Tuning a helical minibinder against a cyclophilin-like protein

The starting design is a 79-residue minibinder that lays its first two helices against the loops and strands of a bacterial cyclophilin-like domain-containing protein. Every structure and binding verdict here is computed, not measured.

Target sequence: MNKLIITFMICFFSIVSYAKDNQTMTDVQIKLIMNDKIVTATLVDNETTRDFIKLLPLNLTLEDYANTEKISNLPKKLSTKGVPAGYTPSKGDIAYYAPWGNLAIFHKNFSYSRGLVILAKLDSDIELFEVQGSINVKIELIK

Starting binder: PSFSEYSTPEDVEMMAENAEELLERIKEMQEESGEESEEERNLKKKAARIIRELTPMAPDFPGFEDEIRRLASELKALQ

A model of the two together, with the target as the first chain:
């Protein structure tokens, strides 16, 4: 008798909780603030991206890594549960490299890399990341 | 900091496989052309960075020590 009442109460909480957790990240953007310029990127929804946005806002110093990308260490490693083993980055991609725990912003295409996870795609202004030398950037979530 | 205790055997395996693929591509490019391209220089910089990060990890990952040493030797031969 009491078990039936408890079951109904548990189901009600589950339905409400499910509705609250059914939030989508479609069209979620971040902004990258570099001195007098602001650039936006559109997030790709995955486990690693959901972990990444918990770190925001971030102040990073981006350094050149070869003539293909800018990189910076993140303050901690991110979860890669359920993500592909790697991928082939395109120009404008913002990615996470799991073995080093770093953020990478590609300003050229590059070959398949194991441990690389897509986080976002730059919406514009990719050429700002082609300039040699360090770039200070603040990354914020756009709500 | 970047201690080996923050790296897993899976991380080391991914890094070594990525480095080997870069070295294979560098070798193919050298066989196709007598002059070093910008793409080849970028591959060499990436391979060198991966091998530099792997080298201090070798004592903590004995299953990879010989492979890491081989990758370092192969990179030198391609330069």
């Amino acid at each position: 008798m009491n078990k039936l009442i408890i079951t109904f109460m548990i189901c009600f909480f589950s339905i409400v909780s499910y509705a609250k957790d059914n939030q989508t990240m479609t069209d979620v953007q971040i902004k990258l603030i570099m001195n007098d310029k602001i650039v936006t990127a559109t997030l790709v929804d995955n486990e690693t991206t959901r972990d990444f946005i918990k770190l925001l806002p971030l102040n990073l110093t981006l350094e050149d890594y070869a003539n293909t990308e800018k990189i910076s260490n993140l303050p901690k490693k991110l979860s890669t549960k359920g993500v592909p083993a790697g991928y082939t980055p395109s120009k404008g991609d913002i990615a996470y490299y799991a073995p080093w725990g770093n953020l990478a912003i590609f300003h050229k295409n590059f070959s398949y890399s194991r441990g690389l996870v897509i986080l976002a795609k730059l919406d514009s202004d990719i050429e700002l990341f082609e300039v040699q030398g360090s770039i200070n950037v603040k990354i914020e979530l756009i709500k | 900091p970047s201690f080996s205790e923050y790296s897993t055997p899976e991380d080391v395996e991914m890094m070594a496989e990525n480095a080997e693929e870069l070295l294979e591509r560098i070798k193919e490019m050298q066989e196709e052309s007598g002059e070093e391209s910008e793409e080849e220089r970028n591959l060499k910089k990436k391979a060198a960075r991966i091998i530099r990060e792997l080298t201090p990890m070798a004592p903590d990952f004995p299953g990879f020590e010989d492979e890491i040493r081989r990758l370092a030797s192969e990179l030198k031969a391609l330069q």

On binder helix 1, Asp11 forms a salt bridge with target Lys77, and Glu17 and Glu21 pair with target Arg114. Binder Met14 and Met15 cover target Pro99, while binder Asn18 hydrogen bonds to target Tyr97 and the backbone of Arg114. Helix 2 runs past target Tyr65 through Glu69, and both helices touch target Trp100 and Phe110. All swaps are in the binder, and each design is compared with the parent sequence, meaning the best one so far.

1. Were the binder to take on D11W and R49I, the predicted result would be a large loss of binding. Asp11 pairs with target Lys77 beside Pro99, and Arg49 lies against target Tyr65 and Trp100. The variant has no reliable placement. Tryptophan cannot replace the salt bridge, but either swap could be responsible.

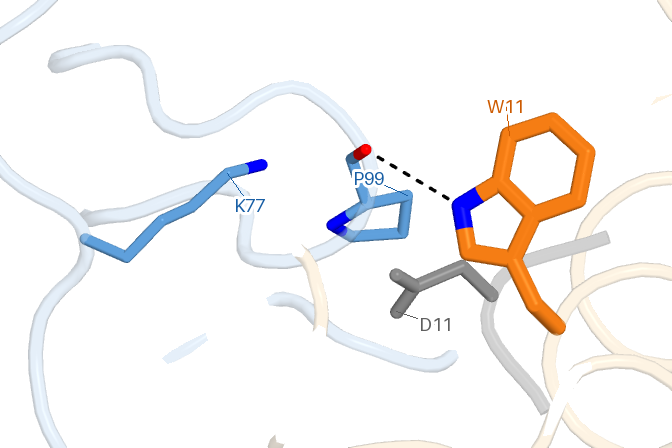
D11W beside target Lys77 and Pro99, with the old side chain gray, the new one orange and target residues blue. Only one of the repeated predictions is pictured each time, with dashes for its possible hydrogen bonds; the discussion ignores those that don't recur across predictions.

2. According to the structural model, E38R with K46I sharply decreases binding. Glu38 hydrogen bonds to target Asn67 and pairs with Lys108, while binder Lys46 reaches past target Tyr65 and Phe110 to bond with Thr68 and Glu69. No dependable pose emerges, so I can only infer that reversing one charge or deleting the other is costly.

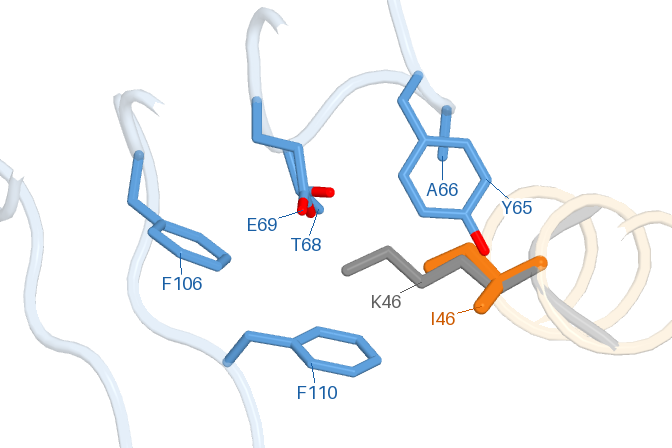
K46I laid onto the earlier pose, near target Tyr65, Thr68, Glu69 and Phe110.

3. The E38D and K46Q variant may well bind far less tightly than the parent sequence, going by the prediction. These gentler swaps also leave the pose unresolved. Aspartate keeps the charge with less reach, and glutamine can hydrogen bond but cannot form a salt bridge with target Glu69. Either shortfall could matter.

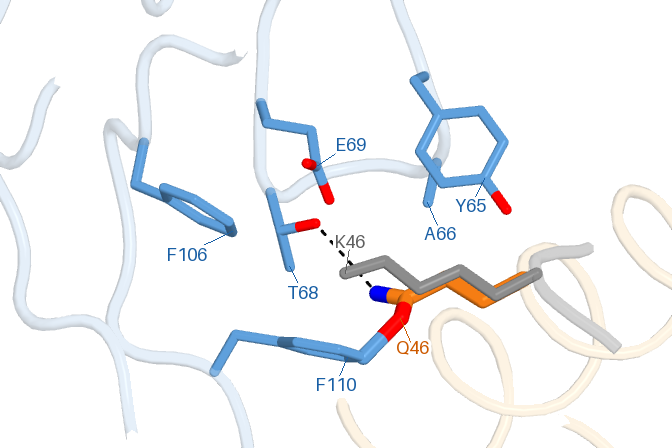
K46Q among target Tyr65, Thr68, Glu69 and Phe110.

4. If I had to sum up the prediction for L22I with E38H, it'd be much worse. Leu22 normally leans on target Phe110, and the variant finds no convincing seat. Isoleucine branches closer to the backbone and may fit that ring poorly, while histidine lacks the negative charge that pairs with target Lys108.

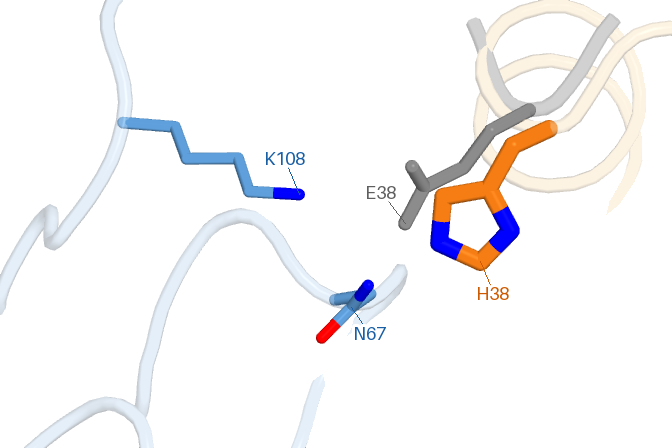
E38H with target Asn67 and Lys108.

5. With Y6R and N42I in place, the binder is predicted to outperform the parent sequence. Loop position 6 only grazes target Lys77 either way. Asn42 touches target Ala66, Asn67 and Thr68 and bonds to the Asn67 backbone, whereas Ile42 keeps only the Thr68 contact. A backbone hydrogen bond between binder Lys46 and target Tyr65 also goes, so the contacts don't explain the gain. Both swaps carry forward.

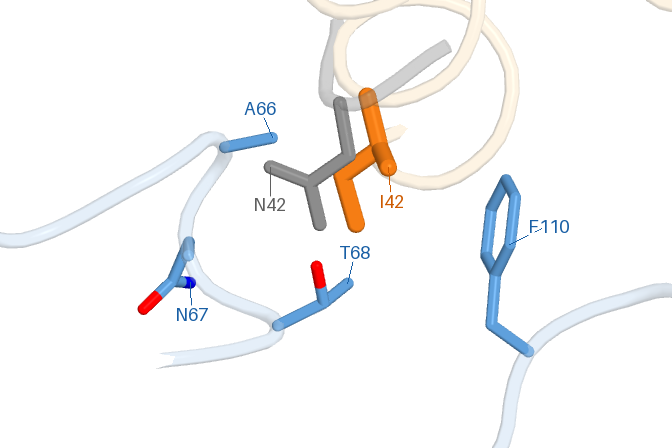
N42I with target Ala66, Asn67, Thr68 and Phe110.

6. Were the binder to adopt E17P and I42L, the expected result would be a steep drop in binding. No trustworthy pose remains. Proline removes the salt bridge to target Arg114 and probably distorts helix 1, since it lacks a backbone amide hydrogen. Leucine may also sit differently against target Thr68.

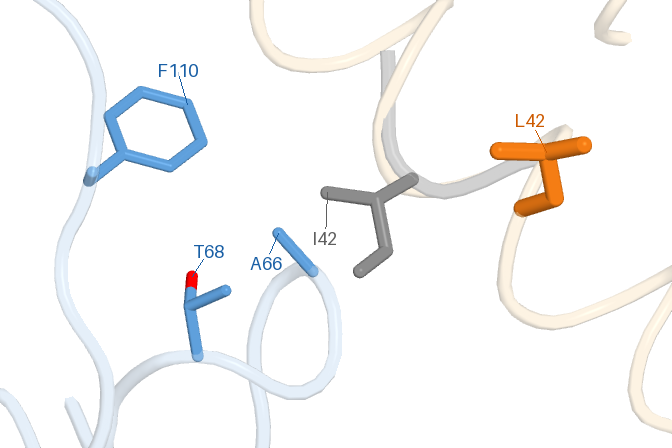
I42L with target Ala66, Thr68 and Phe110.

7. According to the model, N18Q with E38K decreases binding. The binder sits differently, and neither new residue holds a steady contact. Glutamine's extra carbon may spoil the hydrogen bonds to target Tyr97 and Arg114, while lysine gives up the links to target Asn67 and Lys108.

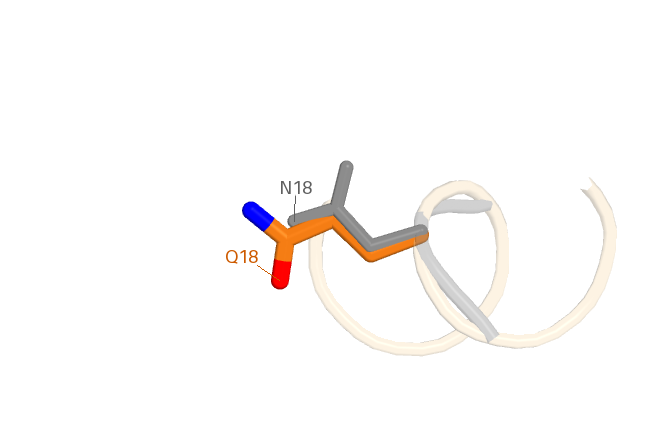
N18Q, with the old binder laid onto the new pose.

8. The D11V and I42L variant is predicted to bind far less tightly than the parent sequence. Its placement is uncertain. Valine cannot pair with target Lys77 and is a poor helix former, but I42L also appears in design 6, so both swaps remain suspects.

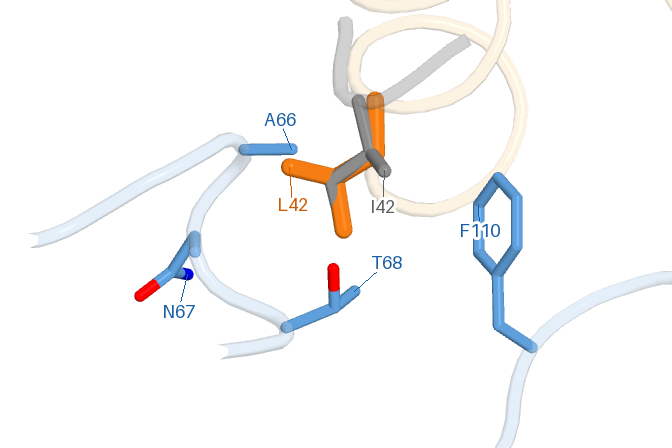
I42L with target Ala66, Asn67, Thr68 and Phe110.

9. In a word, the computed verdict on F3W with M15L is better. Leu15 keeps methionine's contacts with target Pro99 and Trp100 and adds Tyr97, suggesting that its forked tip fills this hydrophobic patch more fully. Position 3 has no lasting contact before or after, though it could contribute indirectly. Both swaps are kept.

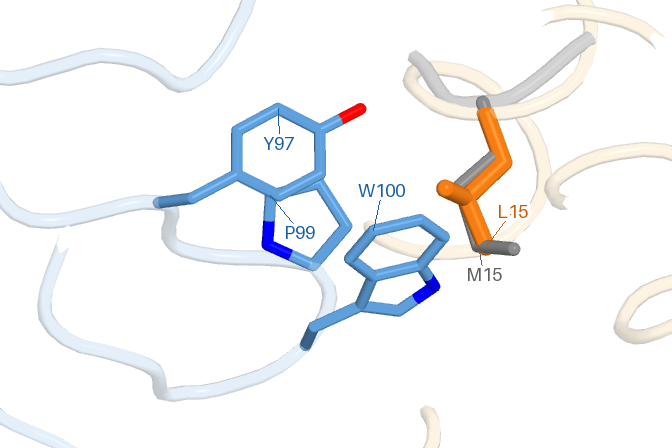
M15L with target Tyr97, Pro99 and Trp100.

10. With E13V and E38L in place, the binder is predicted to underperform the parent sequence by a wide margin. Here Glu13 only brushes target Arg114 and Glu38 only brushes target Asn67, and neither replacement engages the target. Such faint contacts don't account for so large a drop.

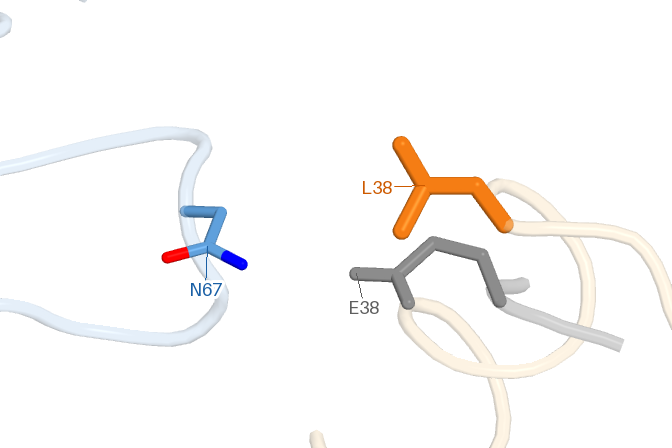
E38L with target Asn67.

11. Were the binder to take on E17D and K45Y, the modelled result would be an improvement in binding. Lys45 touches only target Ala66, whereas tyrosine also reaches target Tyr65, plausibly because a ring offers more packing surface. Asp17 keeps the salt bridge to target Arg114, and binder Glu13 now rests against that arginine too. The two swaps go forward together.

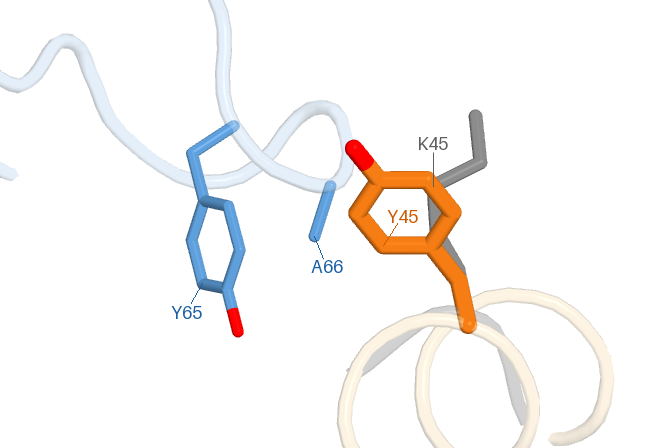
K45Y with target Tyr65 and Ala66.

12. According to the structural model, D11L with K46Y greatly decreases binding. Neither new side chain holds on to the target, so the salt bridges to its Lys77 and Glu69 are gone. The binder shifts, separating its Glu13 from target Arg114 and its Leu22 from target Phe110. One or both charges probably help keep the helices in register.

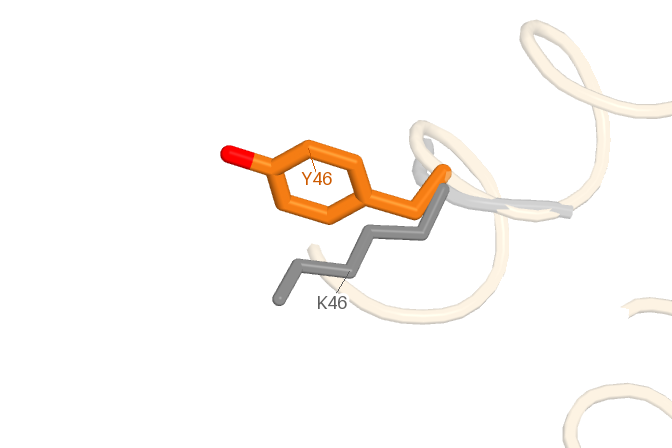
K46Y, with the old binder laid onto the new pose.

13. The R49A and D60R variant may well bind about as tightly as the parent sequence, the model suggests. Even alanine at 49 touches target Tyr65, and position 60 stays out of contact. Binder Ile42 gains target Phe110, while binder Glu53 loses a hydrogen bond to target Trp100. Arg49 looks dispensable here, which casts suspicion on D11W in design 1. Neither swap is kept.

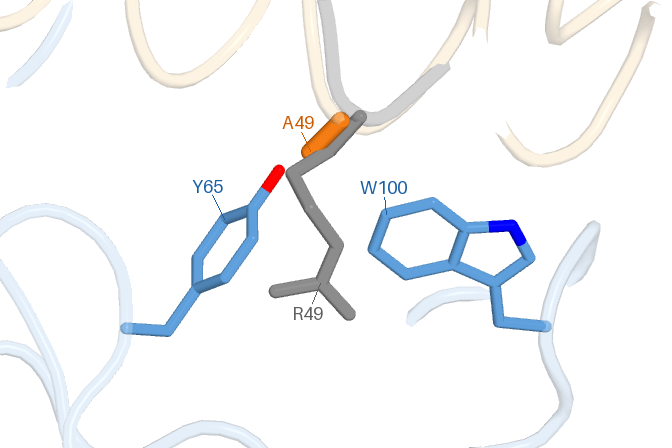
R49A with target Tyr65 and Trp100.

14. If I had to sum up the prediction for L22A with Y45K in a word, it'd be worse. Ala22 falls short of target Phe110, and Lys45 keeps target Ala66 but loses Tyr65. Binder Glu53 also loses its hydrogen bond to target Trp100. New contacts from binder Ile42 to target Phe110 and binder Arg49 to target Trp100 apparently don't compensate.

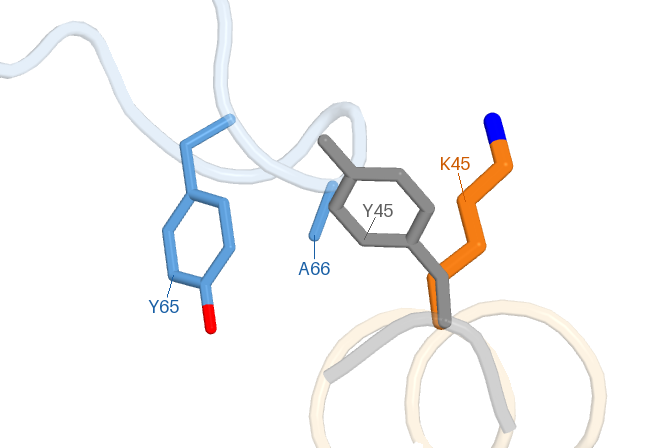
Y45K with target Tyr65 and Ala66.

15. With E38K and E53D in place, the binder roughly matches the parent sequence in predicted binding. Asp53 still touches and hydrogen bonds to target Trp100. Lys38 drops the links to target Asn67 and Lys108 at little apparent cost, hinting that the partner swaps drive the earlier losses involving position 38, although the background differs. The parent sequence stays.

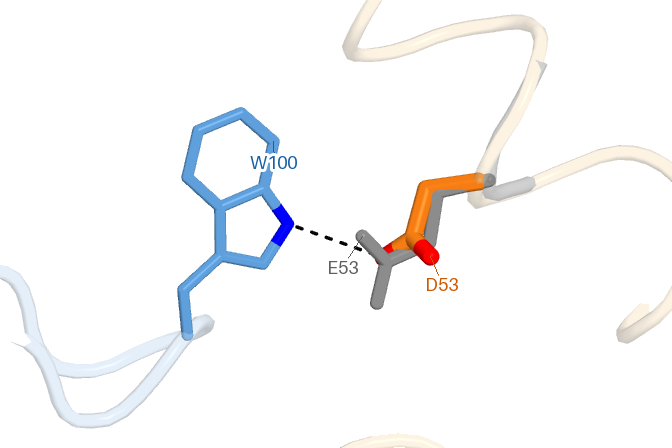
E53D with target Trp100.

16. Were the binder to adopt E53S and L75F, the expected result would be stronger binding. Ser53 keeps both the packing and the hydrogen bond with target Trp100, so that contact seems to need no charge. Phe75, on binder helix 3, makes no steady target contact, and binder Ile42 picks up target Phe110. The credit can't be divided, and both swaps carry forward.

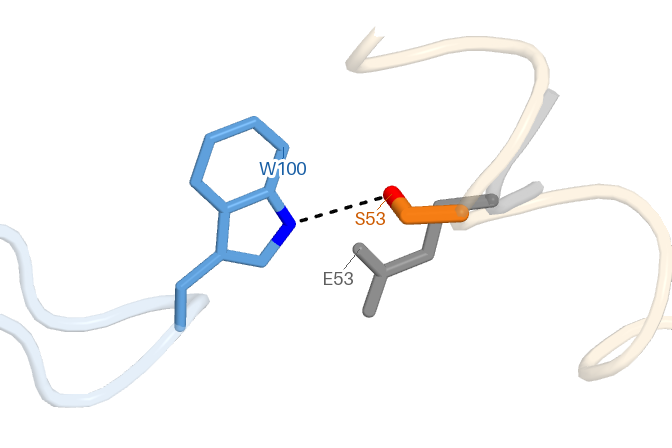
E53S with target Trp100.

17. According to the model, L15I with D17H strongly decreases binding. Ile15 retains target Pro99 but loses Tyr97 and Trp100, and His17 touches target Arg114 without a salt bridge. Packing between binder Glu13 and target Arg114 disappears, as does that between binder Ile42 and target Phe110. Both shape and charge probably contribute.

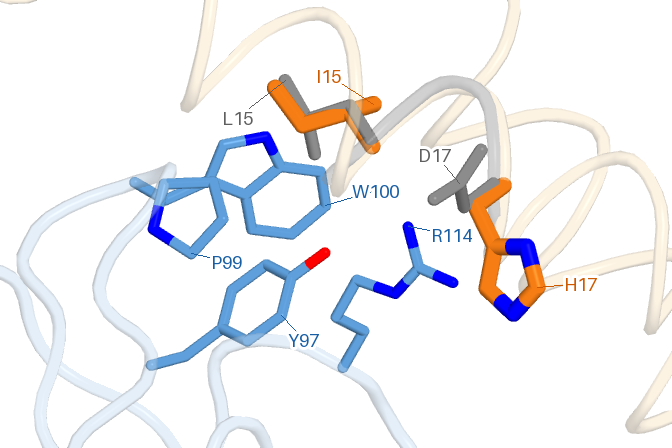
L15I and D17H with target Tyr97, Pro99, Trp100 and Arg114.

18. The Y45F and I50L variant is computed to bind about as tightly as the parent sequence. Phe45 still covers target Tyr65 and Ala66, suggesting that the ring matters more than the hydroxyl, and Leu50 still meets target Trp100. Binder Trp3 gains a contact with that tryptophan, while binder Ile42 loses target Phe110. Neither swap is kept.

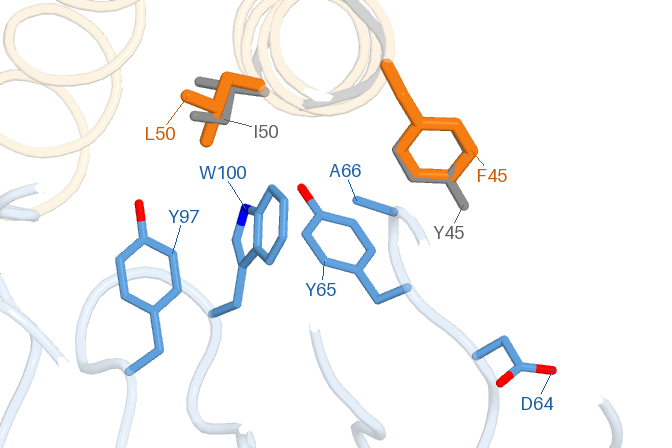
Y45F and I50L with target Tyr65, Ala66, Tyr97 and Trp100.

The best overall is design 16, carrying F3W, Y6R, M15L, E17D, N42I, K45Y, E53S and L75F. It is predicted to bind far better than the start, with a confidently modelled interface.

Final binder: PSWSERSTPEDVEMLADNAEELLERIKEMQEESGEESEEERILKYKAARIIRSLTPMAPDFPGFEDEIRRLASEFKALQ

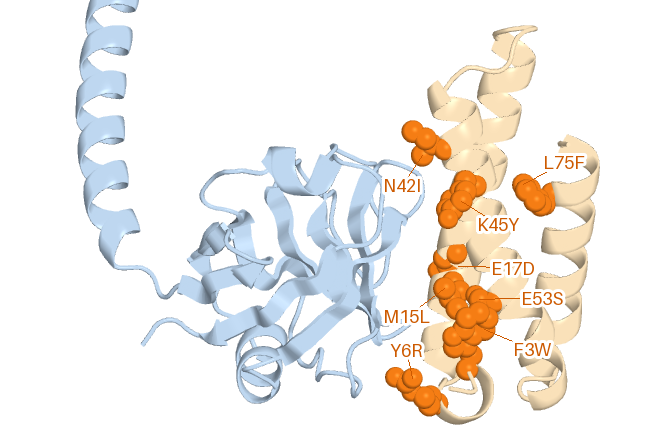
The final complex, with the target pale blue, the binder pale orange and side chains that differ from the start as orange spheres.

The predictions favor hydrophobic packing framed by matched charges. Keep binder Asp11 for target Lys77, binder Lys46 for target Thr68 and Glu69, acids at 13 and 17 for target Arg114, and binder Asn18 for its hydrogen bonds. For packing, they favor binder Met14 and Leu15 around target Pro99, binder Leu22, Ile42 and Leu43 around target Phe110, and an aromatic ring at 45 against target Tyr65. Target Trp100 suits isoleucine or leucine at 50 and a hydrogen-bonding residue such as serine at 53. Binder positions 38 and 49 each tolerate at least one very different residue.

Since the swaps come in pairs, the warnings are inferences: avoid hydrophobic replacements at 11, loss of charge at 13, 17 or 46, proline in helix 1, and alanine at 22. Don't assume that leucine and isoleucine are interchangeable either, because exchanging them at 15, 22 or 42 accompanies large predicted losses.